A tryptophan sits among the strands of the binding site, part of a hydrophobic surface with charged residues around it. It belongs to the target, an (S)-ureidoglycine aminohydrolase cupin domain-containing protein from Burkholderiales.

Target sequence: MRYPIAFTTNRVAPEPIAPAPDRVLRGDPQQLAWNHYTDATGQFSAGIWQGEPGAWRVCYDPHEEEFCVLLEGHMTLTADDGAAQEFRVGDAFVVPGGFTGIWENHTRVRKHYAIMALKKN

Starting nanobody: EVQLVESGGGLVQPGGSLTLSCAASGSVSSNWAFAWYRQAPGKKRELVAGIRPVDRTDYMDSVKGRFTISRDNAKNSVYLQMNSLRAEDTAVYYCAARYLLFGVYNYWGQGTLVTVSS

Backbone model:
């Protein structure tokens, strides 16, 4: 029998991560991730991410999609063509596969995430 | 901060074998994904093989059956076993790492040269 995994009661240690230094544009955007679940195929993961203020370049693999819900803070995603979207607490959004641009945290940001990676050649 | 150091490159004849190693330093766990990329002169860097959480592996078509990626979490090391090498496998091979599926591979080694020639 498999059961739901509640993030509030599932105890995982945070893992420190950061963008590679050559991708950072501003600040010192240190990050923490609590990965609460990865399915048996490795195609789906879900958890909590926290990032400090800063801006860095992101590039999503075409077969990887990320759903986000902001829990804390204020951020902007700017696509390579200059189109910018701002997100605040309570906003939900998807970063689609193939997105390239700049992720900027104006404050500390916390979010729920779910990531899917389809196995395709 | 994660640092990656490749080793094991060299000159080998067609049909030969070579094992590349990638030693990771810093805080890595089974939640980290690793990949081998290669770049021949004048060409774009291409994904050769990847290993993701739960040991999910992927290979580019031209190396399937010849190359095997593996990892040893106790040693924080990733390997690429290359068999039946061909001239077109000549390239600088790079180890790359990222946490889960967050964006692209954020950490890269400096590369190790593999030359396949008679």

All structures and outcomes here are computed, so experiments might tell a different story. Numbering runs sequentially along each chain, without an antibody scheme.

In the starting nanobody, the first working design, S29, N31 and Y99 hydrogen-bond to target E15, while R52 and R98 form salt bridges with target E64. The binder's CDR3 loop lays L100, L101 and F102 against the strands.

## Trial 1

Which word fits the binding after V to D at position 104: stronger or weaker?

Prediction: Neither; about equal. This CDR3 valine touches target R23 and C59. Aspartate keeps the packing and backbone hydrogen bond with C59, but makes no salt bridge with R23, so its charge appears to go unused. The working design keeps valine.

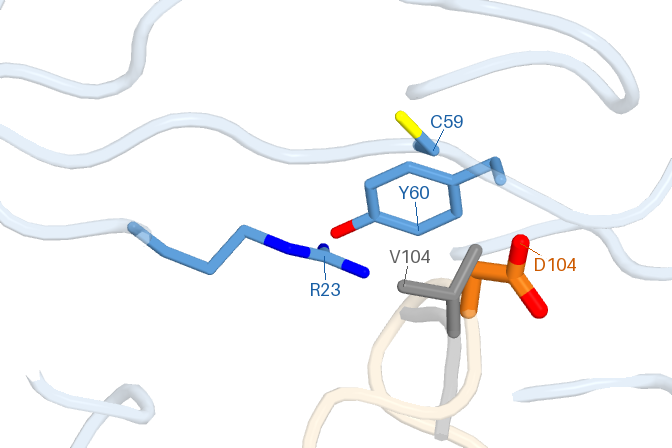
V to D at position 104, with the old side chain gray, the new one orange, and target R23, C59 and Y60 blue. Each close-up shows one of several predicted models, with close polar atoms joined by dashes; the text counts only contacts that most of the models share.

## Trial 2

How should R to I at position 56 rank against the working design?

Prediction: Level with it. In CDR2, isoleucine loses arginine's hydrogen bond to the target A117 backbone, but stays against target K119 and adds T41. Binder R52 takes over the A117 bond, which may offset the loss. Arginine stays.

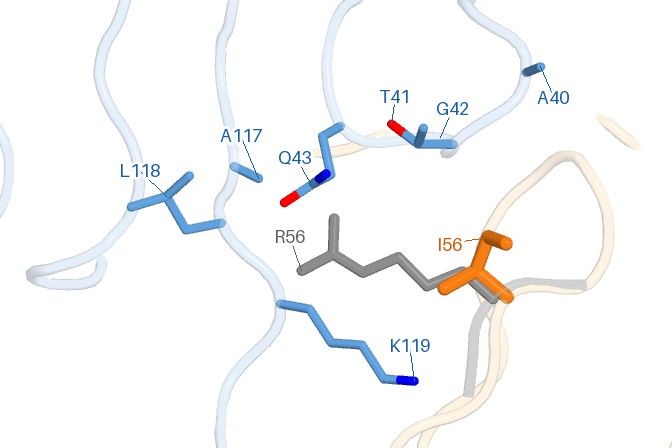
R to I at position 56, beside target T41, A117 and K119.

## Trial 3

Is F to M at position 102 expected to enhance or reduce affinity?

Prediction: It is expected to enhance it. The CDR3 phenylalanine lies against target I17, W49, Y113 and I115, whereas methionine keeps only I17. However, neighbouring binder L101 now reaches target W49 and Y113, and binder R52 gains a salt bridge with target D61, though some other packing is lost. A slimmer, flexible side chain may let the loop settle better. This becomes the working design.

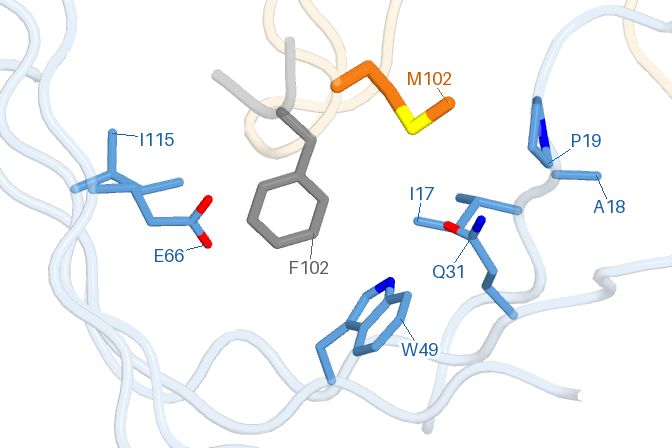
F to M at position 102, with target I17, W49 and I115.

## Trial 4

Does a variant with R to S at position 52, V to G at position 54 and N to Q at position 106 retain less affinity than the working design?

Prediction: Yes, far less, and it is dropped. No reliable bound arrangement emerges. Previously, binder R52 paired with target D61 and E64, V54 grazed the target loop around A40, and N106 rested on target A20. Losing the positive charge is a plausible cause, but no replacement is tested separately.

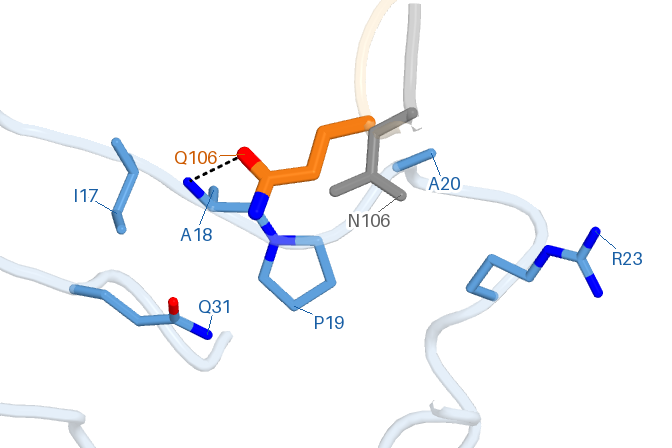
N to Q at position 106, near target P19, A20 and R23.

## Trial 5

Is binding stronger or weaker with N to Q at position 31, R to I at position 98 and V to L at position 104?

Prediction: Much weaker, so the working design stands. The variant cannot be placed with confidence. Before, binder N31 hydrogen-bonded to target E15 and N35, R98 paired with target E64, and V104 touched target C59. Isoleucine cannot supply that salt bridge, which may be part of the cost.

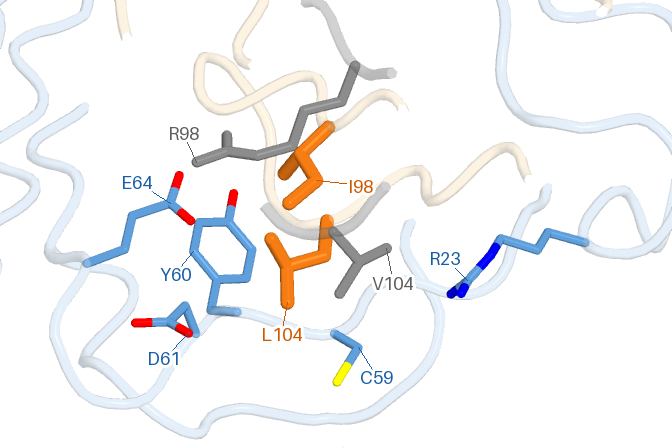
V to L at position 104 and R to I at position 98, with target R23, C59 and E64.

## Trial 6

Where does a variant with N to R at position 31, R to D at position 56 and D to W at position 58 rank against the working design?

Prediction: Far below it, and nothing is kept. Binder R31 trades the hydrogen bonds to target E15 and N35 for one to S45. Binder D56 bonds to the target backbone at K120 instead of A117 and L118, and W58 finds no stable partner where aspartate had skimmed the target. Binder L101 also leaves target W49 and Y113, so the damage seems widely spread.

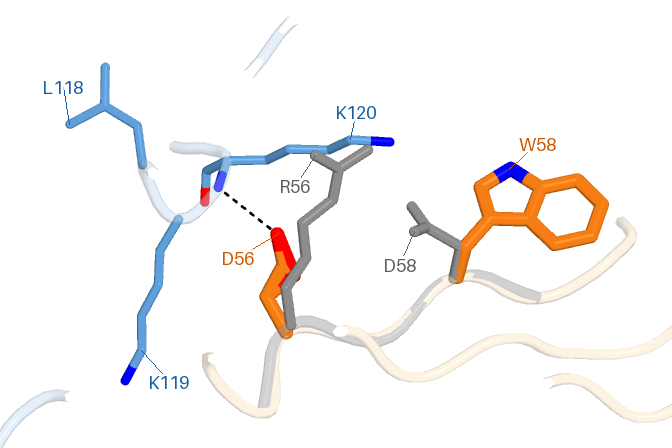
R to D at position 56 and D to W at position 58 near target L118, K119 and K120, with the old binder overlaid on the new pose.

## Trial 7

Should L to P at position 100 be affinity-enhancing or affinity-reducing?

Prediction: Enhancing. Leucine packs against target N35 and S45, while proline only brushes I115. Elsewhere, binder M102 gains target W49, N31 packs against target E15 and D58 meets target K119, although R52 loses target D61. Proline restricts the backbone and may hold CDR3 in a shape that suits the site. It joins M102 in the working design.

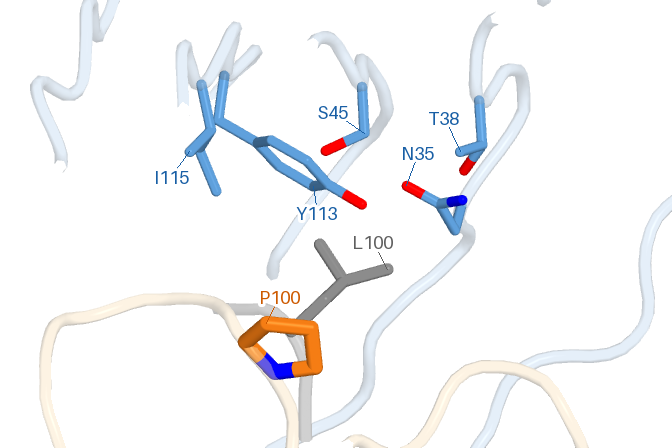
L to P at position 100, with target N35, S45 and I115.

## Trial 8

Is less affinity retained after R to I at position 56, T to Y at position 57 and D to N at position 58?

Prediction: Yes, far less, and the set is discarded. No trustworthy pose results. The original CDR2 residues all contact target K119, and R56 bonds to the target backbone at G42, A117 and L118. Isoleucine alone was tolerated in trial 2, but arginine had a smaller role then, so any of these replacements could contribute.

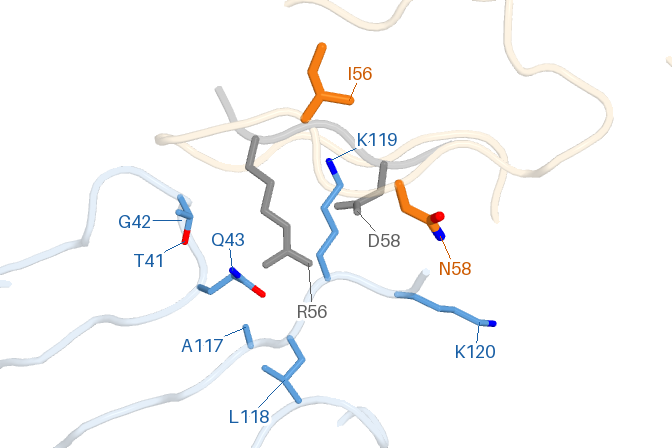
R to I at position 56 and D to N at position 58, overlaid on the earlier pose near target G42, A117 and K119.

## Trial 9

Do R to I at position 56, Y to Q at position 99 and L to F at position 101 make binding stronger or weaker?

Prediction: Much weaker; none is carried forward. Binder I56 loses arginine's bonds to the target backbone. Binder Q99 keeps target I17 but loses tyrosine's hold on E15 and A33. Binder F101 lies on target E15, A33 and N35, instead of leucine's W49, Y113 and I115. The whole nanobody shifts, suggesting that it no longer fits its original seat.

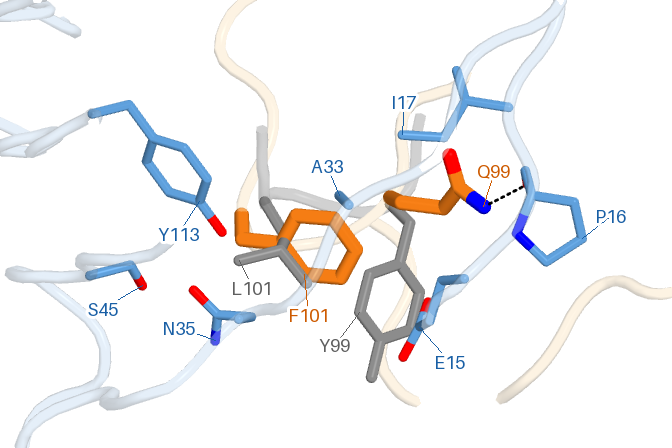
L to F at position 101 and Y to Q at position 99 near target E15, I17 and A33, with the old binder overlaid on the new pose.

## Trial 10

How should V to D at position 104 rank now that the working design carries P100 and M102?

Prediction: Below the working design, so valine stays. Both side chains touch target C59 and preserve the backbone bond to it. Binder M102, however, leaves target W49, E66 and W103 for I17, while Y105 gains a backbone bond to target R23. Aspartate again has no salt bridge, which may leave the cost of shedding water unpaid.

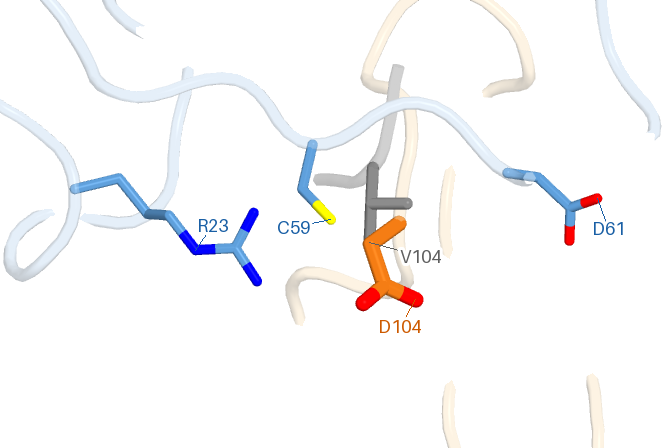
V to D at position 104, with target R23, C59 and D61.

## Trial 11

Are R to W at position 56, D to S at position 58 and G to L at position 103 together expected to enhance or reduce affinity?

Prediction: To reduce it greatly, and they are set aside. The complex is too uncertain to read. Tryptophan probably cannot reproduce arginine's bonds to the target backbone, serine may lose target K119, and leucine adds bulk where glycine skims target C59, Y60 and E66. Their effects cannot be separated here.

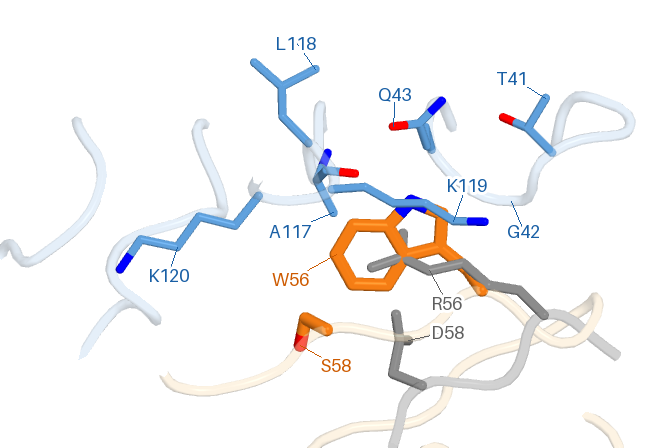
R to W at position 56 and D to S at position 58, near target G42, A117 and K119.

## Trial 12

Does G to Q at position 103 leave less affinity than the working design has?

Prediction: Yes, far less. Glutamine makes more direct contact than glycine, packing against target C59 and Y60 and hydrogen-bonding to Y60. Yet binder M102 moves from target W49, E66 and W103 to I17. The side chain may force CDR3 out of a shape that glycine permits. Glycine stays.

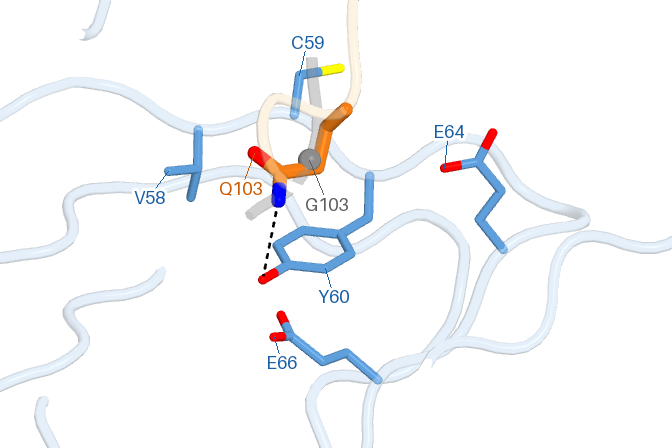
G to Q at position 103, with target C59, Y60 and E66.

## Trial 13

Stronger or weaker: which describes binding after G to I at position 103?

Prediction: Much weaker, and glycine again stays. There is no dependable pose to inspect. Since polar glutamine and hydrophobic isoleucine both fare badly beside target C59 and Y60, limited room or backbone geometry is a likelier explanation than polarity.

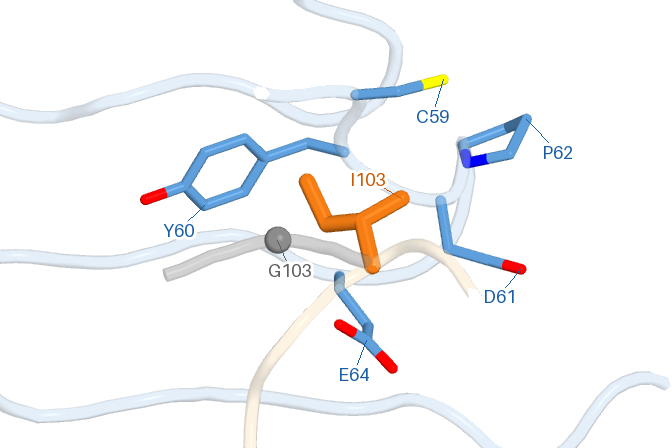
G to I at position 103, overlaid on the earlier pose near target C59, Y60 and D61.

## Trial 14

Where should D to Y at position 58 be placed relative to the working design?

Prediction: Far below it, so aspartate is retained. The aspartate rests against target K119, whereas tyrosine makes no lasting contact. Binder R52 also loses its salt bridge with target E64, and R56 its bond to target G42. A small acidic residue near the target's lysines may help position CDR2.

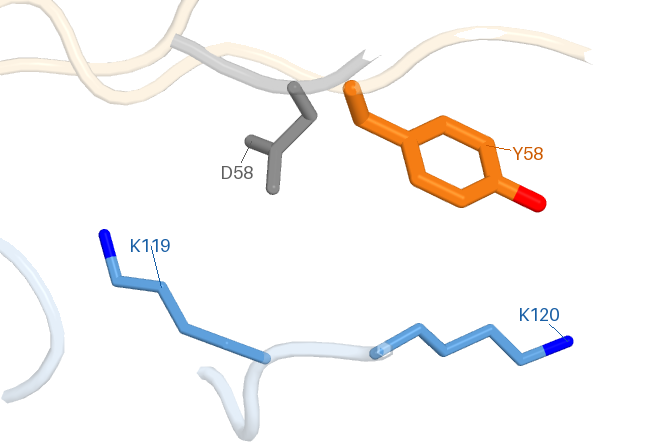
D to Y at position 58, beside target K119 and K120.

## Trial 15

Is the combination of A to L at position 33, V to D at position 104 and N to Q at position 106 expected to raise or lower affinity?

Prediction: It is expected to raise it, and all three enter the working design. Binder D104 now forms a salt bridge with target R23 while still touching C59. Where asparagine only grazed target A20, the longer Q106 bonds to its backbone and packs against target R23, perhaps steadying it for the aspartate.

Binder G103 gains a backbone bond with target D61, while M102 loses target W49, E66 and W103. Binder position 33, in CDR1, has no stable target contact before or after. The gain belongs to the set as a whole.

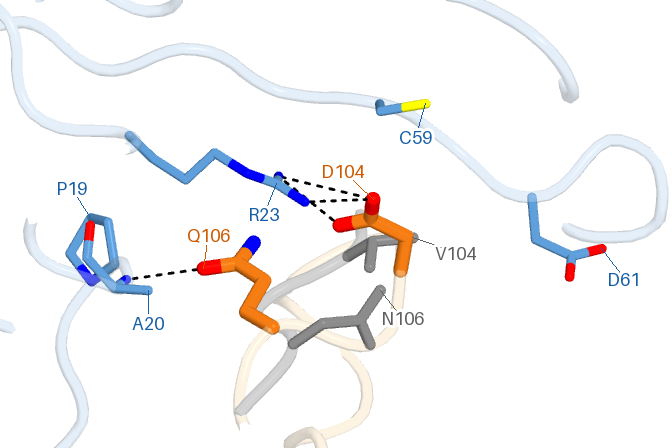
V to D at position 104 and N to Q at position 106, with target A20, R23 and C59.

## Trial 16

Does the nanobody retain less affinity after D to I at position 104?

Prediction: Yes, far less, so aspartate stays. Isoleucine packs against target R23 and C59 and makes a backbone bond with C59, but the salt bridge disappears, as does the bond from binder G103 to target D61. The charge now appears important, although it brought no benefit in trials 1 and 10.

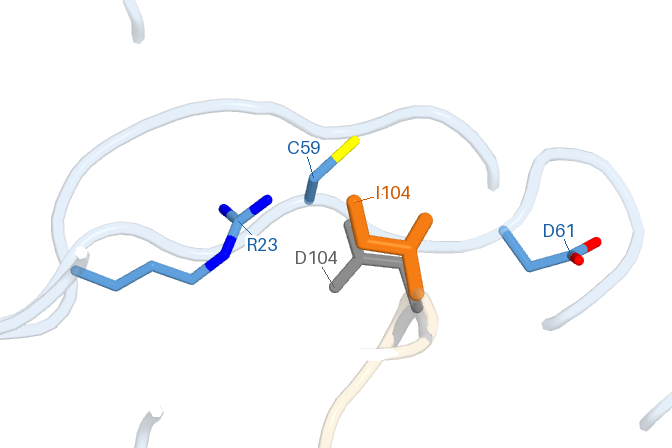
D to I at position 104, with target R23, C59 and D61.

## Trial 17

Is stronger or weaker the word for binding with Y to F at position 99, P to F at position 100 and D to G at position 104?

Prediction: Weaker by a wide margin, leaving the working design unchanged. Binder F99 keeps tyrosine's packing but lacks the hydroxyl that bonds to target E15, and G104 cannot pair with target R23. Binder F100 spreads over target N35, S45, Y113 and I115, far beyond proline's reach. That extra packing apparently cannot make up for the lost polar bonds and loop restraint.

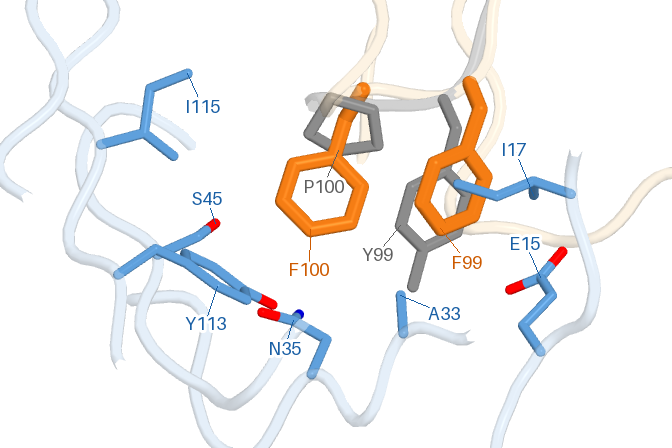
Y to F at position 99 and P to F at position 100, with target E15, N35 and Y113.

## The final design

The best design overall comes from trial 15: EVQLVESGGGLVQPGGSLTLSCAASGSVSSNWLFAWYRQAPGKKRELVAGIRPVDRTDYMDSVKGRFTISRDNAKNSVYLQMNSLRAEDTAVYYCAARYPLMGDYQYWGQGTLVTVSS

It carries A to L at position 33, L to P at position 100, F to M at position 102, V to D at position 104 and N to Q at position 106. It is predicted to bind far better than the start, with a confidently modelled interface.

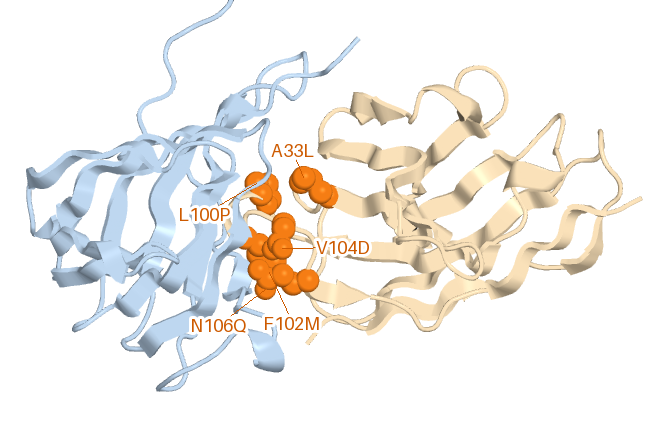
The final complex, with the target pale blue, the binder pale orange, and side chains that differ from the start as orange spheres.

The predictions favor a compact hydrophobic contact surrounded by matched polar groups. Binder L101 covers target W49, Y113 and I115. Binder Y99 lays its ring on target I17 and A33 and joins S29 and N31 in hydrogen-bonding to target E15. Arginines at binder positions 52 and 98 pair with target E64, and another at 56 holds the target backbone at G42, A117 and L118.

In CDR3, the predictions favor proline at 100, methionine at 102 and glycine at 103, apparently more for loop shape than for side-chain contact. Aspartate at 104 is favored where it pairs with target R23, seen here only alongside binder L33 and Q106. They argue against a sizeable side chain at 103, an aromatic residue in place of aspartate at 58, and sets of replacements that sacrifice the bonds to target E15, E64 or R23, even when new packing appears.